Side-chain changes in a minibinder against an antirestriction protein

The target is an antirestriction protein from Enterobacterales, possibly a single domain of it: MSFEPTIPAITAADVKARARMKFLPTLFGSAYLRGESAVYSLAQYYSEDYQGGSWRFAELSCGGGFMYPDGDGFYQVDVQGNGFSGRMSAEVFGMFITSMALNRLSWQAYEAGEQARAKNRHVLYDNQQALCDKLIRHQEFLKAYADQHPESHQFYRAID

The starting design is a helical minibinder of 81 residues: MTKEEKMEKEIKEAVDSEDGMRYLVDVIKLLKKKFPNATKEDAKRVIRKKLIMFFGKGNILDKTVEYALNRAWKKYLKEEN

Predicted complex (target, then binder):
């Protein structure tokens, strides 16, 4: 064992129901309503097993977090673009879906920033760049948590 | 305390919080942006769905949804003036 300090394991803490509305801006920044909508639409798109219902939220000890369906079910996930087909626990399904939502929002923020720059709207540009950076960091935190997970292989195959 | 009473308390605490109220008002703003003629009853249906998403499908009493709706709608109208 190295004598370098070990990095503590990343933990996921349940976000209690009363705090979930507050957690959305923490997770998705100013785009949080679009982020929430993206989670639901991507869940429907990637898994025919998703049929709505309530969601739980987890906050990661390193920052960010994810949303996942309430319950103990498994989700068949099919990703046409990379050919992944496999079953995920509700937790890892949520991690996958949240990762895809963060990625979509980061591209939207990037593109909005470039449009703002082209129109010399500097405050808007700065805000969109900051949002894009936050969404990228949250993707990286989620990947770091996935590295520890027993279903890590499934997660990485799905996000490509 | 019953599971239902606990859920109602948690909903009211969330609605009474600054962050929870901001969320609900932003939901109404988005609804009105997409559908300018949306009514308060349309907002009620959307808010009920959001509360179910956050607190589960237990019995969310209509009076609890109305509590959230009335406070959020009032604040929305103030912000639009």

The site on the target is mostly helical. Met21, Leu24, Tyr32 and Leu33 offer a largely nonpolar surface, accompanied by Ala17, Tyr40 and the charged Arg18, Arg20, Lys22 and Glu36. Loop residues Gly53 and Ser54 and strand residues Trp55 and Phe57 complete it. The binder meets this site with its first three helices, setting its own Tyr23 and Phe54 against the nonpolar surface.

All structures and binding changes here are predictions of a computational model, not experimental observations. Each variant is built on, and compared with, the best design so far, called the reference.

1. Asp19→His changes a residue in binder helix 2 that rests against target Lys22. Applied to the starting design, it yields a much tighter predicted binder and becomes the reference. His19 rests against the same lysine, so the contacts do not explain the gain. Possibly the ring covers the lysine's aliphatic stem better, or costs less to desolvate than a carboxylate.

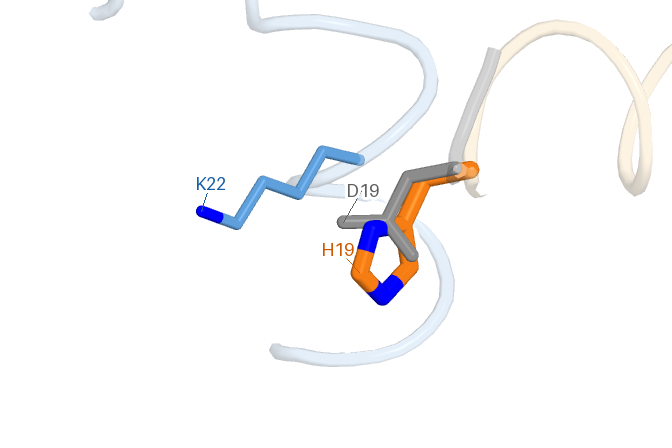
Asp19→His beside target Lys22, with the old side chain in gray, the new one in orange and the target in blue. Dashes in these pictures mark polar contacts in a single prediction; the text counts only contacts that most of the models share.

2. Val27→Gln/Met53→Phe alters a helix 2 valine that grazes target Leu33, and a helix 3 methionine that lies on target Tyr40 and shares a backbone hydrogen bond with Trp55. Predicted binding deteriorates. Phe53 keeps those contacts and adds packing against target Trp55, Phe57 and Met67, while Gln27 brushes Leu33 and Glu36. Helix 1 gains contacts, but binder Asp26 and Leu30 let go of target Tyr32 and Leu33, suggesting that the binder shifts in the site.

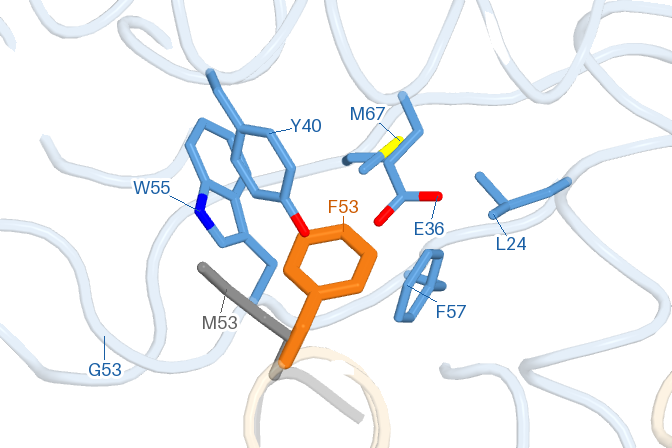
Met53→Phe with target residues including Tyr40, Trp55, Phe57 and Met67.

3. Arg22→Pro/Phe54→Tyr replaces a helix 2 arginine that just reaches target Tyr32, and a helix 3 ring seated among target Arg20, Met21, Leu24 and Phe57, with a backbone hydrogen bond to Arg20. The pair is expected to weaken binding greatly, and no reliable bound arrangement emerges. Proline may disrupt the helix, or the added hydroxyl may be hard to bury, but the effects cannot be separated.

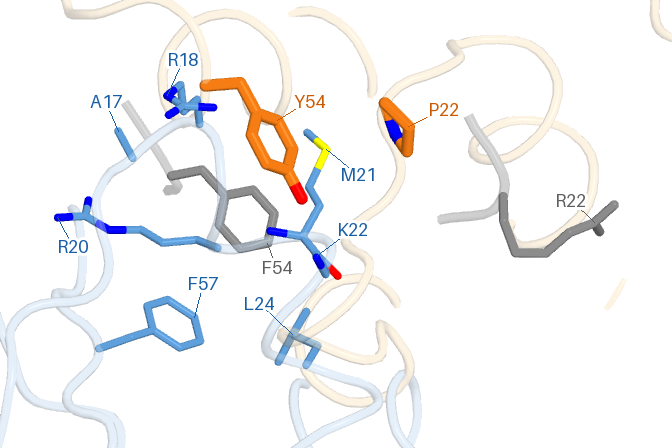
Arg22→Pro/Phe54→Tyr overlaid on the reference pose, near target Arg20, Met21, Leu24 and Phe57.

4. Lys50→His/Lys57→Pro changes the helix 3 lysine that forms a salt bridge with target Glu36, and a loop lysine with no lasting target contact. For this variant, modelled association is strongly disfavored, and the binder cannot be placed with confidence. A shorter, mostly neutral histidine would probably lose the salt bridge, although the proline could also distort the loop.

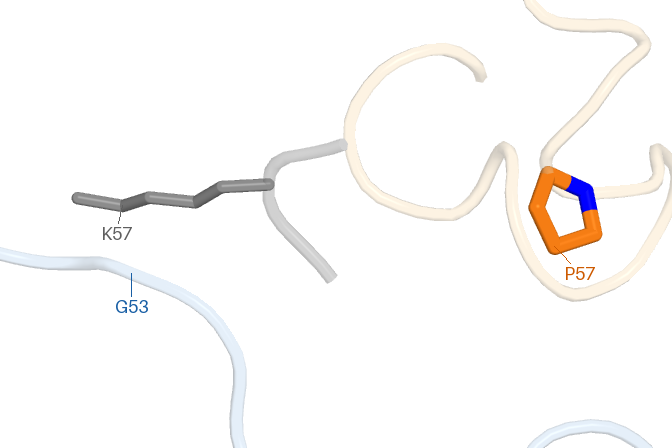
Lys57→Pro overlaid on the reference pose, near target Gly53.

5. Met53→Phe now comes alone, at the position that meets target Tyr40 and the Trp55 backbone. It yields a much looser predicted binder. The ring spreads over target Tyr40, Trp55, Phe57 and Met67, but the backbone hydrogen bond disappears, as does the packing of binder Asp26 on target Tyr32 and of binder Phe55 on target Arg18. I suspect that the rigid ring fits only at a cost to the seating of the whole binder.

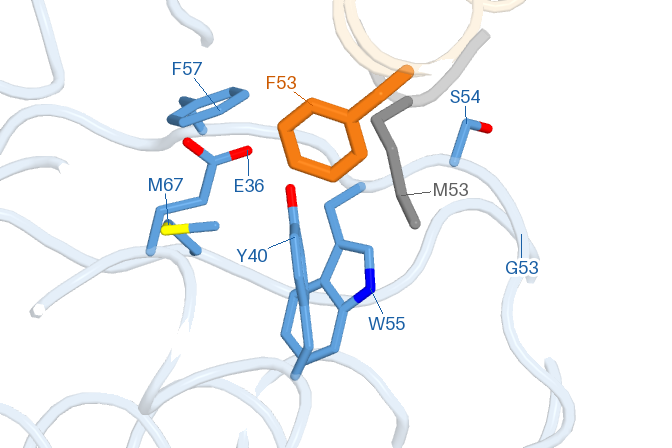
Met53→Phe among target Glu36, Tyr40, Trp55, Phe57 and Met67.

6. Met53→Val/Phe55→Ile changes the same methionine and a helix 3 phenylalanine that lies against target Ala17 and Arg18. Computed binding deteriorates sharply, leaving no trustworthy pose to inspect. Both new residues are β-branched and have less reach, so they may suit the helix poorly or leave gaps at the interface. Neither can be blamed individually.

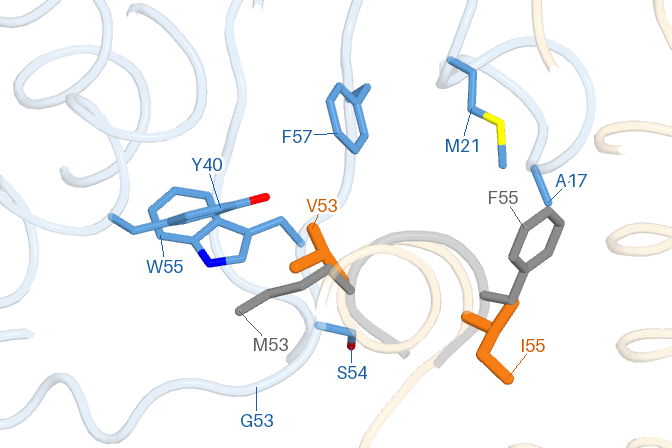
Met53→Val/Phe55→Ile with target Ala17, Met21, Tyr40, Trp55 and Phe57.

7. Ala14→Arg/Leu24→Lys replaces a helix 1 alanine that sits against target Arg18 and a helix 2 leucine that skims target Met21. The prediction is that binding weakens greatly, with the binder's placement left uncertain. Arg14 would bring a positive charge up to the target's arginine, and Lys24 would put one beside a nonpolar surface. Either could be responsible.

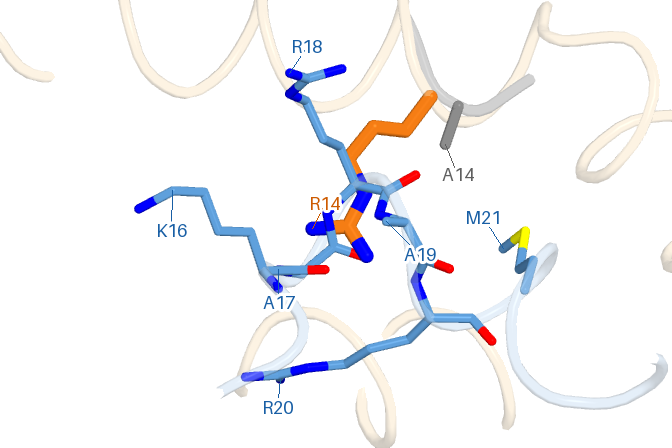
Ala14→Arg overlaid on the reference pose, near target Ala17, Arg18, Arg20 and Met21.

8. Met53→Leu puts leucine where methionine contacts target Tyr40 and Trp55. Predicted association is about on par with the reference, which keeps its methionine. Leu53 preserves both the Tyr40 packing and the backbone hydrogen bond, so an aliphatic side chain of similar size seems sufficient.

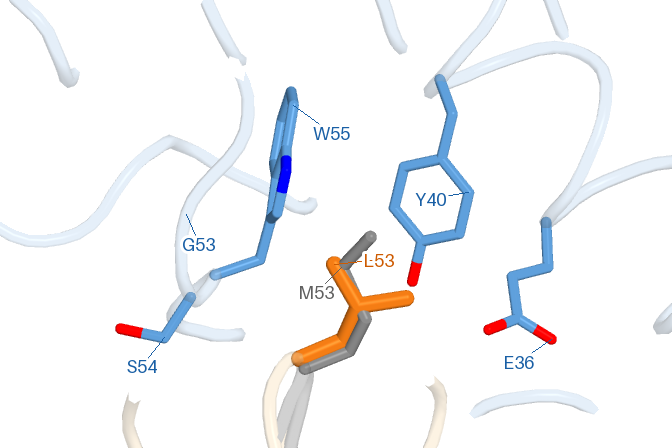
Met53→Leu with target Glu36, Tyr40, Gly53, Ser54 and Trp55.

9. Gly58→Asp/Asp62→Glu alters a binder loop residue and one in helix 4, neither in steady contact with the target. The pair yields a tighter predicted binder, and both changes carry forward. The new side chains also stay clear of the target. Elsewhere, binder Glu13 gains a salt bridge to target Arg18 and binder Leu24 settles on target Met21, while binder Asp26, Leu30 and Phe55 lose some packing. The benefit looks indirect, perhaps through loop conformation or overall charge, and cannot be assigned to either change.

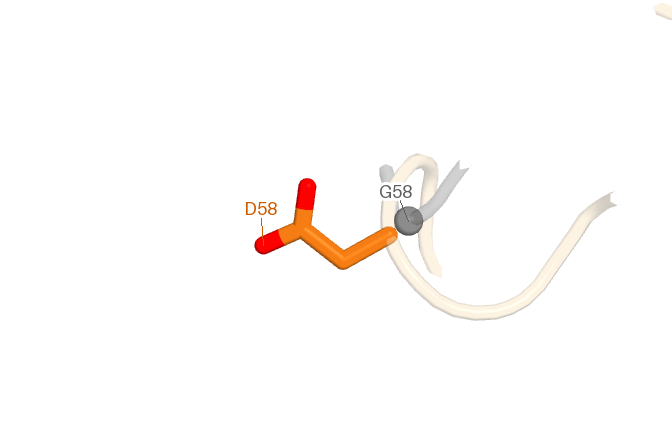
Gly58→Asp, with no target residue near enough to be drawn.

10. Met53→Phe is applied to this new reference, where methionine still meets target Tyr40 and Trp55. Predicted binding deteriorates sharply. Phe53 touches target Glu36, Tyr40, Trp55, Phe57 and Met67, and helix 1 gains packing but loses its salt bridge to target Arg18. The backbone hydrogen bond survives here, so its loss cannot be the general reason that phenylalanine fares poorly.

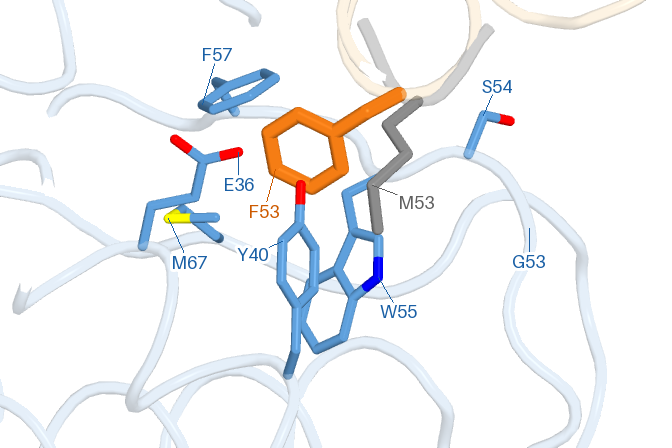
Met53→Phe beside target Glu36, Tyr40, Trp55, Phe57 and Met67.

11. Asp26→Glu lengthens a helix 2 side chain that hydrogen-bonds to target Tyr32. The change is expected to strengthen binding, and it joins the reference. Glu26 only grazes target Tyr32 and Leu33, and both the hydrogen bond and the salt bridge from binder Glu13 are gone. The contacts do not account for the gain, though glutamate's greater helix propensity may contribute.

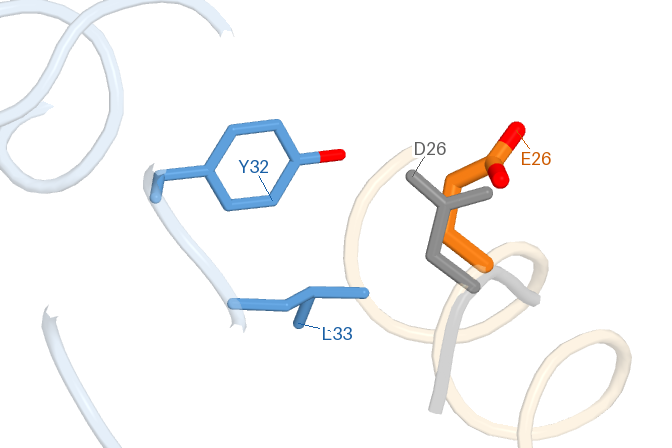
Asp26→Glu beside target Tyr32 and Leu33.

12. Met7→Tyr/Met53→Phe replaces a helix 1 methionine now resting on target Ala17, along with the one at target Tyr40 and Trp55. Modelled association is strongly disfavored relative to the reference. Tyr7 stays on Ala17 and adds a hydrogen bond to target Arg20. Phe53 keeps its backbone bond but leaves Tyr40 for target Glu36, Trp55, Phe57 and Met67. Given its behavior alone, phenylalanine is the likely liability, and the effect of Tyr7 remains unknown.

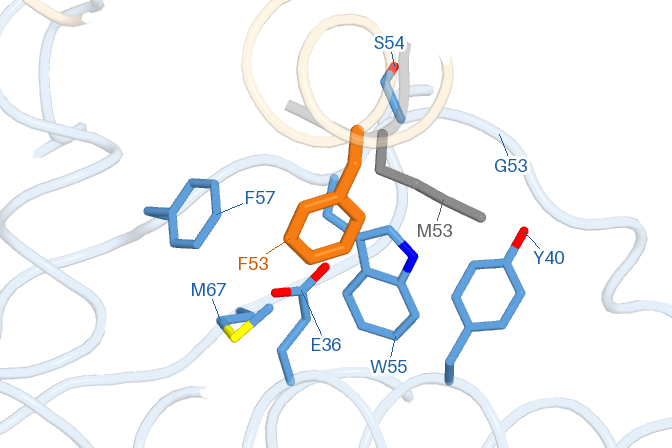
Met53→Phe with target Glu36, Tyr40, Trp55, Phe57 and Met67.

13. Met53→Phe/Leu69→Ala combines that change at the Tyr40 and Trp55 contact with the shortening of a helix 4 leucine that has no stable target contact. It yields a looser predicted binder. Phe53 retains the backbone bond and lies against target Tyr40, Trp55, Phe57 and Met67, while Ala69 stays off the interface. Removing bulk there evidently does not cancel the ring's apparent cost.

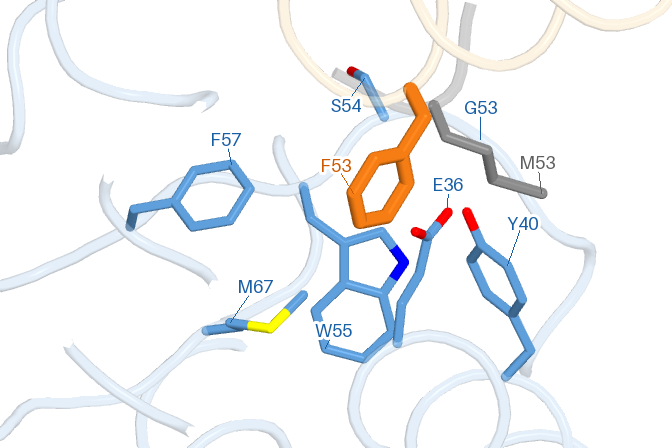
Met53→Phe near target Tyr40, Trp55, Phe57 and Met67.

14. Glu13→Arg/Ala14→Leu changes neighbors in helix 1, the glutamate lightly touching target Arg18 and the alanine packed against it. Computed binding deteriorates sharply. Arg13 finds no steady partner, and Leu14 moves onto target Met21, which loses its contacts with binder Leu24 and Phe55. Charge repulsion from Arg18 and crowding around Met21 are both plausible causes.

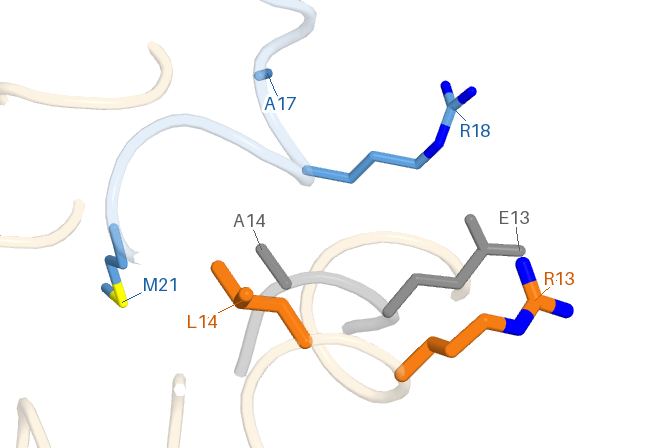
Glu13→Arg/Ala14→Leu with target Ala17, Arg18 and Met21.

15. Met53→Glu/Tyr76→Ile replaces the methionine at target Tyr40 and Trp55, and a helix 4 tyrosine without persistent target contact. The pair is predicted to weaken binding greatly, and no dependable pose results. A carboxylate would probably be costly against aromatic residues and near target Glu36, though losing Tyr76 might also disturb the binder's fold.

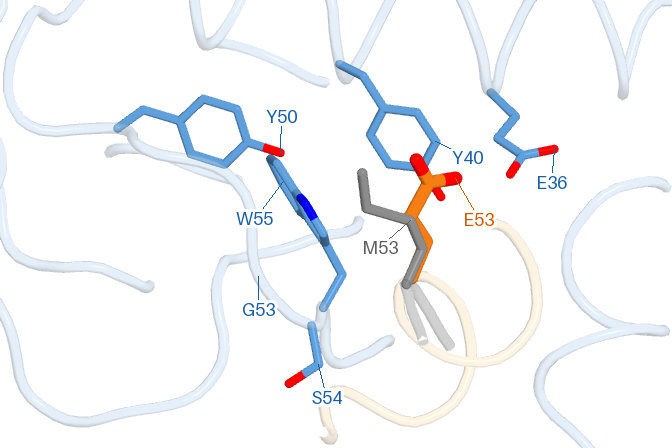
Met53→Glu overlaid on the reference pose, near target Glu36, Tyr40, Tyr50 and Trp55.

The best design overall is variant 11, carrying Asp19→His/Asp26→Glu/Gly58→Asp/Asp62→Glu. Its interface is modelled with confidence, and its predicted binding is far better than the starting design's.

Its sequence is: MTKEEKMEKEIKEAVDSEHGMRYLVEVIKLLKKKFPNATKEDAKRVIRKKLIMFFGKDNILEKTVEYALNRAWKKYLKEEN

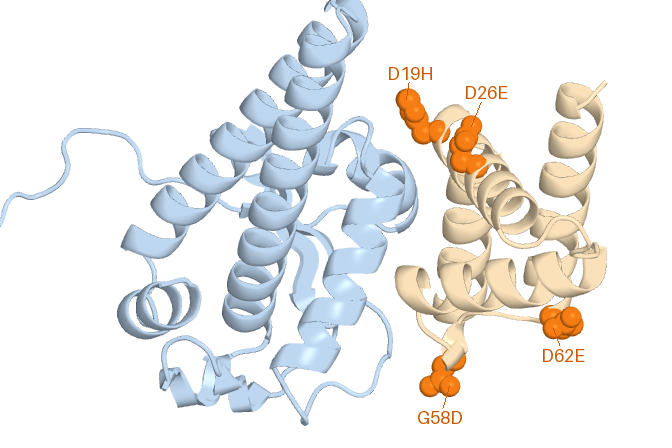
The whole final complex, with the target in pale blue, the binder in pale orange and the side chains that differ from the start as orange spheres.

The predictions favor a binder that keeps a nonpolar cluster around target Met21, made of its own Tyr23, Leu24, Phe54 and Phe55. Tyr23 also covers target Leu24, Tyr32 and Leu33, and target Glu36 is held by a hydrogen bond from Tyr23 and a salt bridge from binder Lys50. These roles rest mainly on the modelled contacts, since none of these residues is changed alone. At binder position 53, the preference is for methionine or leucine lying on target Tyr40, with the backbone bonded to Trp55.

Around that core, the predictions favor histidine over aspartate at binder position 19, glutamate over aspartate at 26, and Asp58 with Glu62 as a pair. They disfavor phenylalanine at 53, even though it touches more of the target. On the weaker evidence of combined changes, they also argue against valine or glutamate at 53, bulky or positive replacements facing target Arg18, added polarity in the nonpolar cluster, and proline in helix 2 or the loop after helix 3.